The target is a tetratricopeptide repeat-containing protein from Gammaproteobacteria.

Target sequence: MIWDKKLNAVVLGLLLLSGCALGPERAAAPDETATATGESEVLLQEAFAEAVVLMENGDTDEARRRFEQMALQHPQRTGPLVNLGVLAFQTGETELAQARFKEVLALNPEHPVALNHLGVIARNAGDFPTAEQRYREALAANPEYLPALLNLAFLLDIYLGEPGQALPLYEQYKALATEPDPKLEDWIFDAKNRI

Starting antibody Fv, with heavy chain (HC) and light chain (LC) each numbered sequentially: VH: QVKLVESGGGVVQPGRSLRLSCEASGFTFNDDEMHWVRQAPGKGLEWVAVIGFDGSDKYYADSVKGRFTISRDNSKNTVFMQMDSLRAEDTAVYYCHRLGYEYDQLLSYWGQGTLVTVSS VL: DIQMTQSPSTLSASVGDRVTITCRASQFIADNLAWYQQKPGKAPKLLIYKASNLASGVPSRFSGSGSETHFTLTISSLQPDDVATYYCQELFNQARTFGQGTKVEIK

Backbone model:
């Protein structure tokens, strides 16, 4: 049926968007203390960049090993833990992914990538109140965080039956995205028809 | 087979120095952090120092800061600890300890220990 | 530095008993806790890492639980080979602090 096929495509799109939101915390340089400058920071950033390349090339096992080693040596840094969470999520290890993202939140309660992924995990488990809370927390931390905007819009529109609340979020995503999903106009059109 | 061998222990007077070595074999040394852990006779384990795989991340227990220096030479698969201004409370068996992930498991290897006795 | 406090200091139990050892951290360490077993005259052996993961070759009667600041090591059915001193270690801070140890004996 056309609606069932469309809902399936939206659900798959949400999962793929969450997985494709792999912008690892690489660009957020590790926080330094007053004494944590120089060669040690450069070497950490190089090791992190190498692990990201392995991850992007599909060398998942070696990427995981390298992120695990970095987390052991730098246990108060969120970057390695975020990427371990993303890797676990992509391989279907949902409980492990959840544990890693919760560990990230224990270090930084406002981490938008971790909040967003916990939202996706909650939605996939049917816990829509928790999913909404996590997406809104991610947007409170970063109002322009595109994955959480779209995920919240989908949750409201498709799972909670509130397309009137979803529509402004779709429009905000449209205004901010430089390369929006090709189906975005279809989602906006369909949400308007459901109001 | 992974093996760690400590050396350089002995009997010294307070205020003197010793240099401990830990030579590793059976693995590639460049990915693992290396630790020194000591155990005074009849006492528990005390972590002393750690050095990261790149040799620049070094941390020390408060009891040894400013007196002990950890280093590594990855070309020789060796970790060192320079112990200066030794005190009687530094008397212990000193273990070299390797920690590192292989795949999704944390691996832990210990040497046999080397005894340091600081007495007058 | 993080303070790691083990309880009890000494534990005496019969073969087959369930044994529980606790470890408390003075601050949050997530699940970054390891447990070690040390027999007299020998180097320590890793039992548990990340609070609950069983290390390779460790008998399944050993298990770990807990998170944040409160952790337990459990031996479901004490065996004579389990007579040893047990240590927790935090792997969260730069200083990788051990607990003071728990000596387990057979009655």

Every structure and outcome described here comes from a model's prediction, and none has been measured.

Given HC G52→A, predicted binding to the target stays level. The glycine, in CDR-H2, only grazes target Q73, and the alanine makes no lasting contact. The added methyl group seems to find nothing useful to touch, so the starting design remains the incumbent.

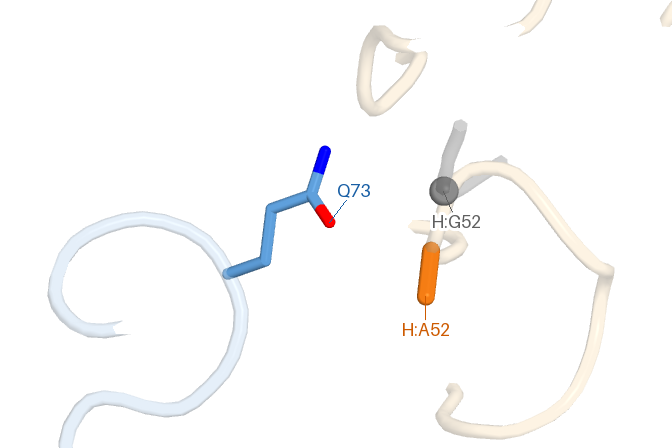
HC G52→A beside target Q73, with the old residue in gray, the new one in orange and the target in blue. Each close-up shows one of several predicted models, with close polar atoms joined by dashes; the description keeps to bonds found in a majority of the models.

HC D57→Y with LC F92→R yields a binder predicted to grip the target more firmly than the incumbent. In CDR-H2, D57 hydrogen-bonds to target S40 and H74, whereas the tyrosine rests against Q73 and H74. In CDR-L3, F92 only skims target P75, Q76 and L107. The arginine hydrogen-bonds to the P75 backbone, forms a salt bridge with E103 and lies against L107, making use of both its charged tip and its long stem. That looks like the richer gain, though this mutant cannot separate the two substitutions. Both are carried forward.

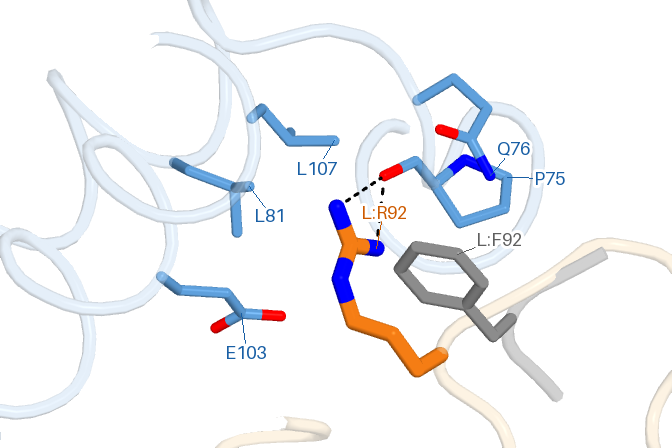
LC F92→R among target P75, Q76, L81, E103 and L107.

The HC Y57→F form of the binder is expected to grip the target about as tightly as the incumbent. Without its hydroxyl, the ring still leans on target Q73 but no longer on H74. Elsewhere, HC E33 gains contact with target L72, and LC E68 loses a salt bridge to target K102. The hydroxyl appears dispensable, but removing it brings no benefit, so Y57 stays.

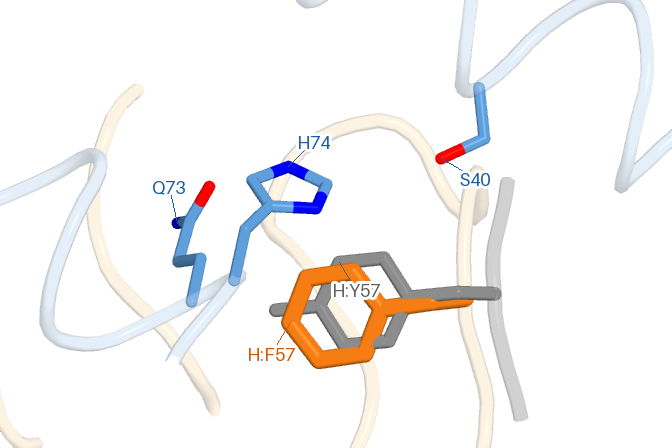
HC Y57→F with target S40, Q73 and H74.

The mutant combining HC E33→A and LC R92→F probably binds the target worse, according to the model. It also docks differently. In CDR-H1, E33 lies against target Q73, while the alanine meets P75. The phenylalanine settles on target L96, A99 and R100, giving up the arginine's contacts with P75, E103 and L107. Losing those polar anchors could explain the new pose, but the shorter HC side chain may contribute too. Neither substitution is kept.

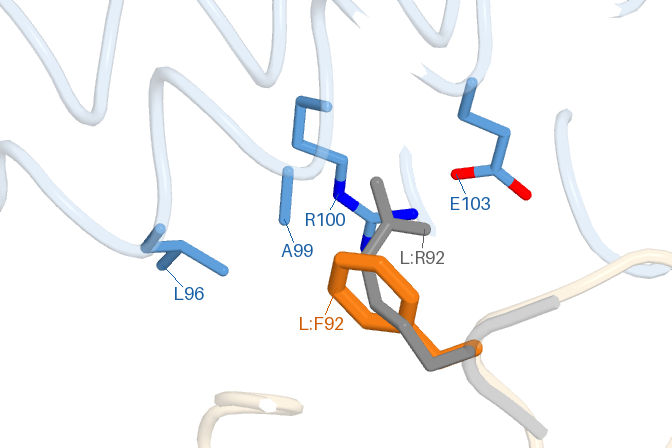
LC R92→F near target L96, A99, R100 and E103, with the old binder laid onto the new pose.

When it comes to HC D31→S, computed binding gets better. This CDR-H1 aspartate only brushes target Q69 and Q73, and the serine only brushes Q69, so the local contacts do not explain the result. Farther off, HC S56 gains a hydrogen bond to target S40, and LC R92 closes in on target P75. Shedding a negative charge may help against this acidic target. The mutant becomes the incumbent.

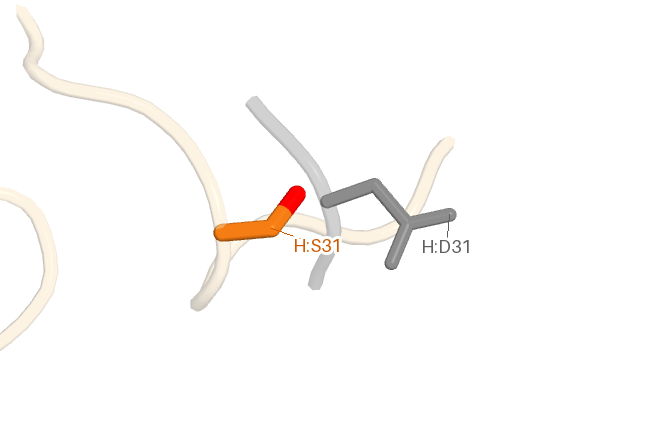
HC D31→S, with no target residue near enough to be drawn.

The LC K50→W mutant's predicted grip on the target is far looser than the incumbent's. The lysine, in CDR-L2, sits near target R100, so removing one of two neighboring positive charges might seem attractive. With tryptophan, however, the model finds no reliable way to dock the binder. A large, rigid ring may not fit where a flexible lysine does, and K50 is retained.

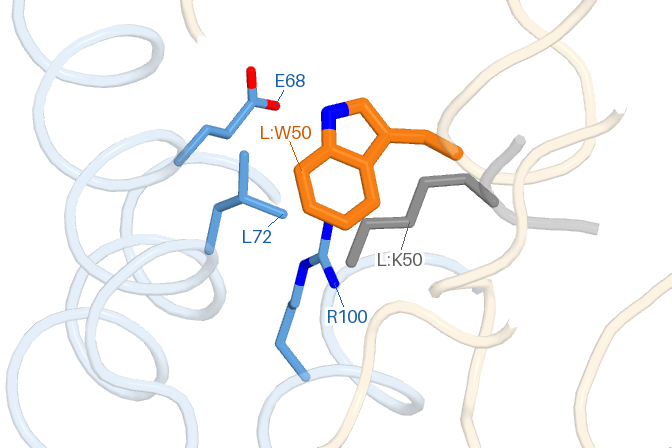
LC K50→W with target E68, L72 and R100.

Given LC N32→W and LC R92→L, modelled binding drops sharply. In the incumbent, N32 of CDR-L1 hydrogen-bonds to target E103, while R92 pairs with the same glutamate and holds P75. The mutant has no trustworthy pose from which to read new contacts. Both replacements are hydrophobic and probably leave the E103 carboxylate short of partners, although their separate effects are unknown. Both are discarded.

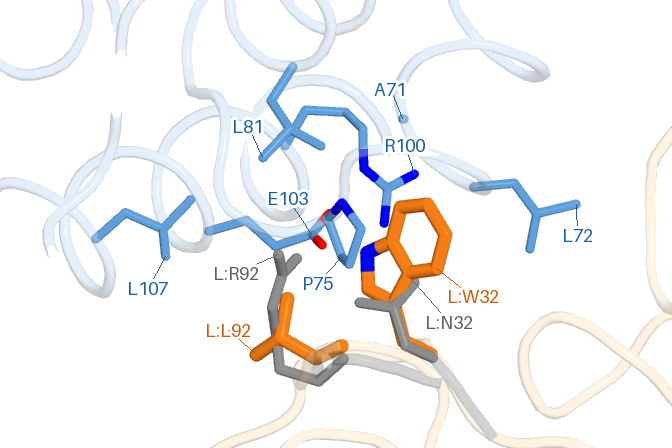
LC N32→W and LC R92→L near target L72, P75, R100, E103 and L107, with the mutant laid onto the earlier design's pose.

HC Y57→D yields a binder computed to grip the target about as firmly as the incumbent. The tyrosine, which by now hydrogen-bonds to the backbone of target Q73, gives way to an aspartate that bonds to S40. HC S31 meanwhile gains a backbone hydrogen bond to target Q73. The trade appears even, and Y57 stays. Because restoring the original aspartate costs so little, the earlier paired gain probably came mostly from LC R92.

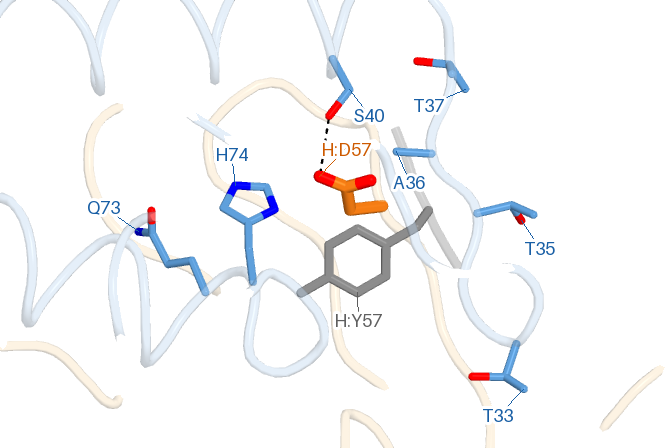
HC Y57→D with target T37, S40, Q73 and H74.

The form carrying HC Y101→W and LC R92→K is predicted to grip the target much less tightly. In CDR-H3, the tryptophan reproduces the tyrosine's contacts, lying on target E68 and L72 and making a backbone hydrogen bond to Q69. The lysine keeps the salt bridge to target E103 but loses both the hydrogen bond and the packing at P75. This suggests that arginine's broad guanidinium group offers more than charge, though a cost from the bulkier tryptophan cannot be excluded. The incumbent stands.

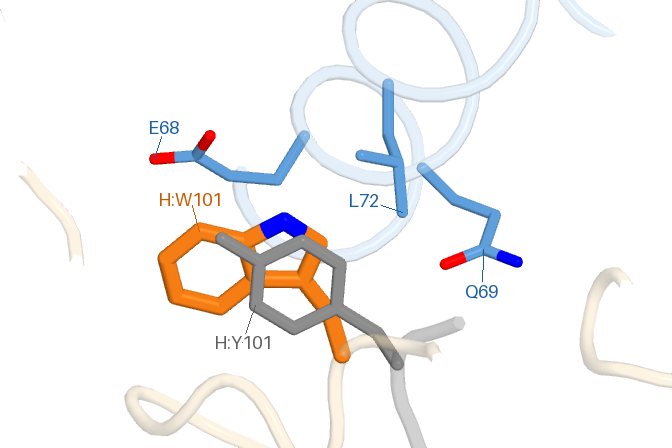
HC Y101→W against target E68, Q69 and L72.

The HC Y57→Q mutant probably binds far worse, by the model's estimate. The tyrosine's hydrogen bond to the target Q73 backbone disappears, and the glutamine makes only glancing contact with target D31 and S40. HC S31 gains a backbone hydrogen bond to target Q73, but LC R92 no longer presses on target P75. Glutamine seems to supply neither an aromatic ring's contact with Q73 nor aspartate's bond to S40, and it is not adopted.

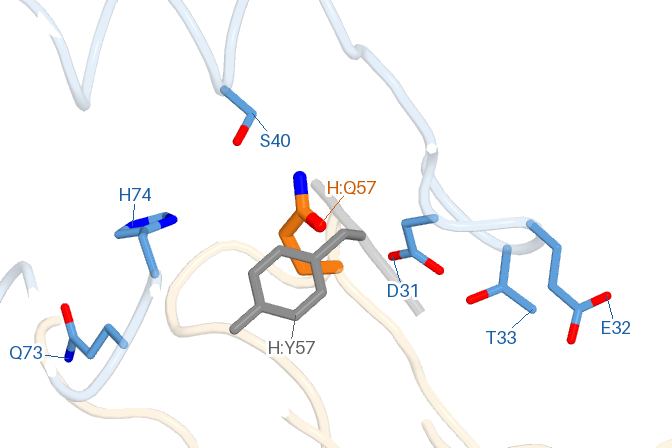
HC Y57→Q with target D31, S40, Q73 and H74.

With HC E33→R, expected binding gets much worse. The glutamate lies against target Q73 and shares a backbone hydrogen bond with it, whereas the arginine mutant cannot be placed on the target with confidence. A long, positive side chain may be hard to accommodate here, where it has no acidic contact to inherit. The incumbent is unchanged.

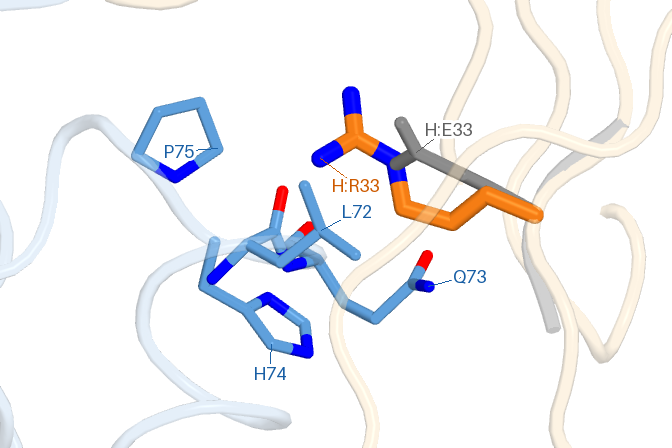
HC E33→R near target L72, Q73, H74 and P75, with the mutant laid onto the earlier design's pose.

With HC E33→F and HC Y57→D together, the predicted grip is tighter than before. F33 gives up the glutamate's hydrogen bond but spreads across both target Q73 and H74, while D57 exchanges the tyrosine's bond to Q73 for one to S40. Elsewhere, HC D104 meets target R65 and LC Q94 bonds to the target Q73 backbone. Less favorably, HC S56 loses its bond to target S40, and HC D54 approaches the similarly charged target E39.

Y57→D alone is neutral on this same incumbent, so the gain points to F33, perhaps in cooperation with D57. A flat ring plausibly covers the Q73 and H74 surface better than a charged side chain does. Both substitutions pass into the new incumbent.

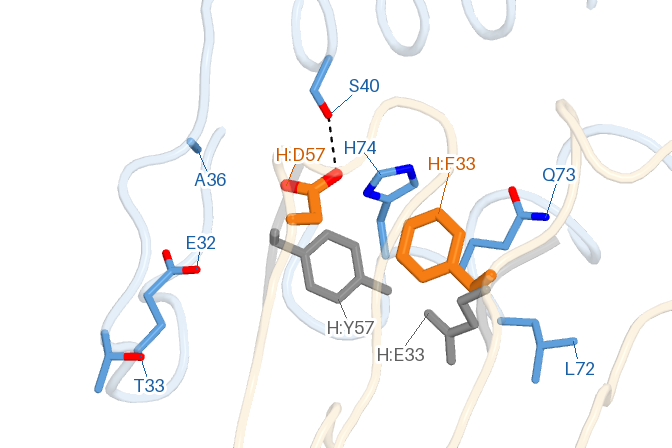
HC E33→F and HC Y57→D with target S40, L72, Q73 and H74.

Given LC L91→S and LC R96→S, predicted binding falls steeply. In CDR-L3, L91 only just reaches target P75, while R96 hydrogen-bonds to the backbone of target L72. Neither serine keeps a stable contact, and the binder shifts. HC F33 slides from target H74 to P75, and HC D57 loses target S40. New contacts from HC F53 to target H74 and from LC N93 to target L72 apparently do not compensate. The longer side chains may hold the binder in register, and both are retained.

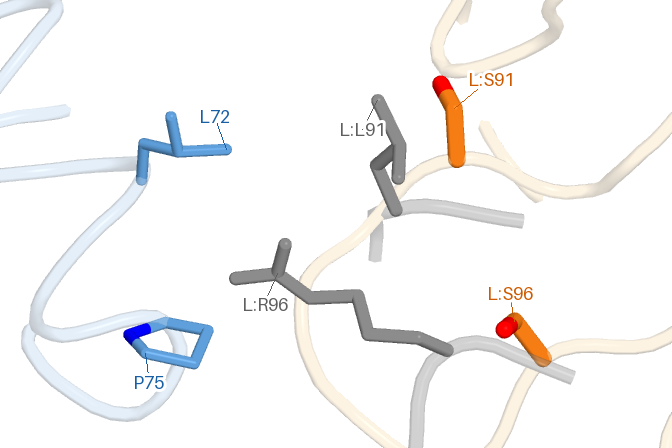
LC L91→S and LC R96→S near target L72 and P75.

LC N53→S with LC A95→Q yields a binder modelled to grip the target about as firmly as the incumbent. These positions, in CDR-L2 and CDR-L3 respectively, make no persistent target contact before or after, which probably explains the indifference. Neither substitution is carried forward.

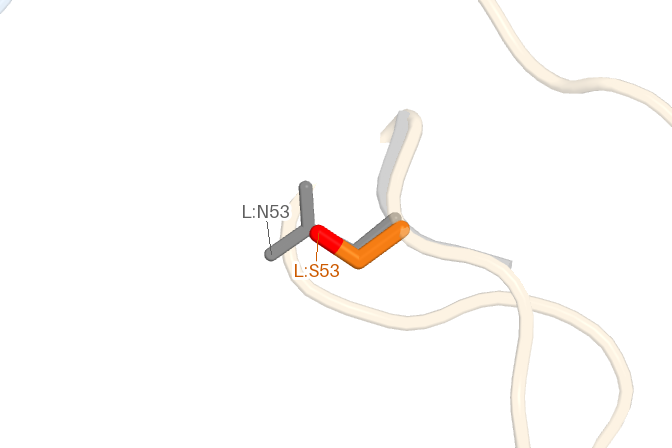
LC N53→S, with no target residue near enough to be drawn.

The best design overall carries HC D31→S, HC E33→F and LC F92→R, with HC position 57 back at its original aspartate. It has a confidently modelled interface and is predicted to bind far better than the starting design.

Final sequence: VH: QVKLVESGGGVVQPGRSLRLSCEASGFTFNSDFMHWVRQAPGKGLEWVAVIGFDGSDKYYADSVKGRFTISRDNSKNTVFMQMDSLRAEDTAVYYCHRLGYEYDQLLSYWGQGTLVTVSS VL: DIQMTQSPSTLSASVGDRVTITCRASQFIADNLAWYQQKPGKAPKLLIYKASNLASGVPSRFSGSGSETHFTLTISSLQPDDVATYYCQELRNQARTFGQGTKVEIK

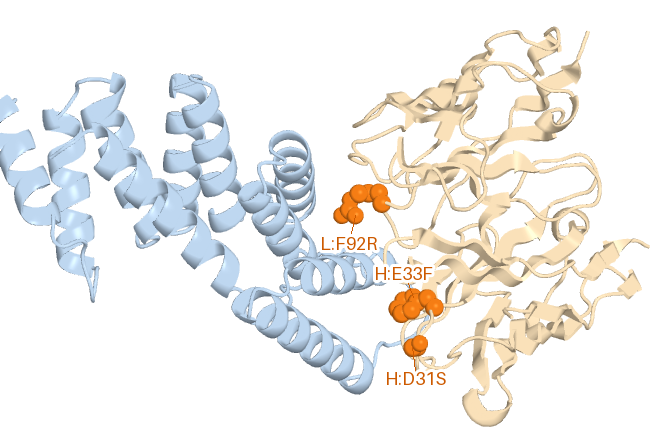
The whole final complex, with the target in pale blue, the binder in pale orange and the side chains that differ from the start as orange spheres.

The predictions favor a binder that wraps the target from E68 to Q76, where a helix runs into a loop. Aromatic side chains suit this stretch, with HC F33 on Q73 and H74, HC F53 on Q73, and HC Y101 on E68, Q69 and L72. The exposed target backbone takes hydrogen bonds from LC R96 at L72, LC Q94 at Q73 and LC R92 at P75. Arginine is the preferred residue at LC 92, where its hold on P75 persists in the final model even though its salt bridge to E103 does not.

Around this core, the predictions favor a polar partner for target E103, supplied by LC N32, and a ring across target K102, E103 and A106, supplied by LC F28. Acidic residues meet the target's basic ones: HC D104 pairs with R64 and R65, LC D31 with R100, and LC E68 with K102. HC 57 accepts either aspartate or an aromatic ring, and HC 31 does better as serine than as aspartate.

The predictions argue against arginine at HC 33, glutamine at HC 57 and tryptophan at LC 50. They also disfavor making LC 32 and 92 both hydrophobic, shortening LC 91 and 96 together, and pairing lysine at LC 92 with tryptophan at HC 101.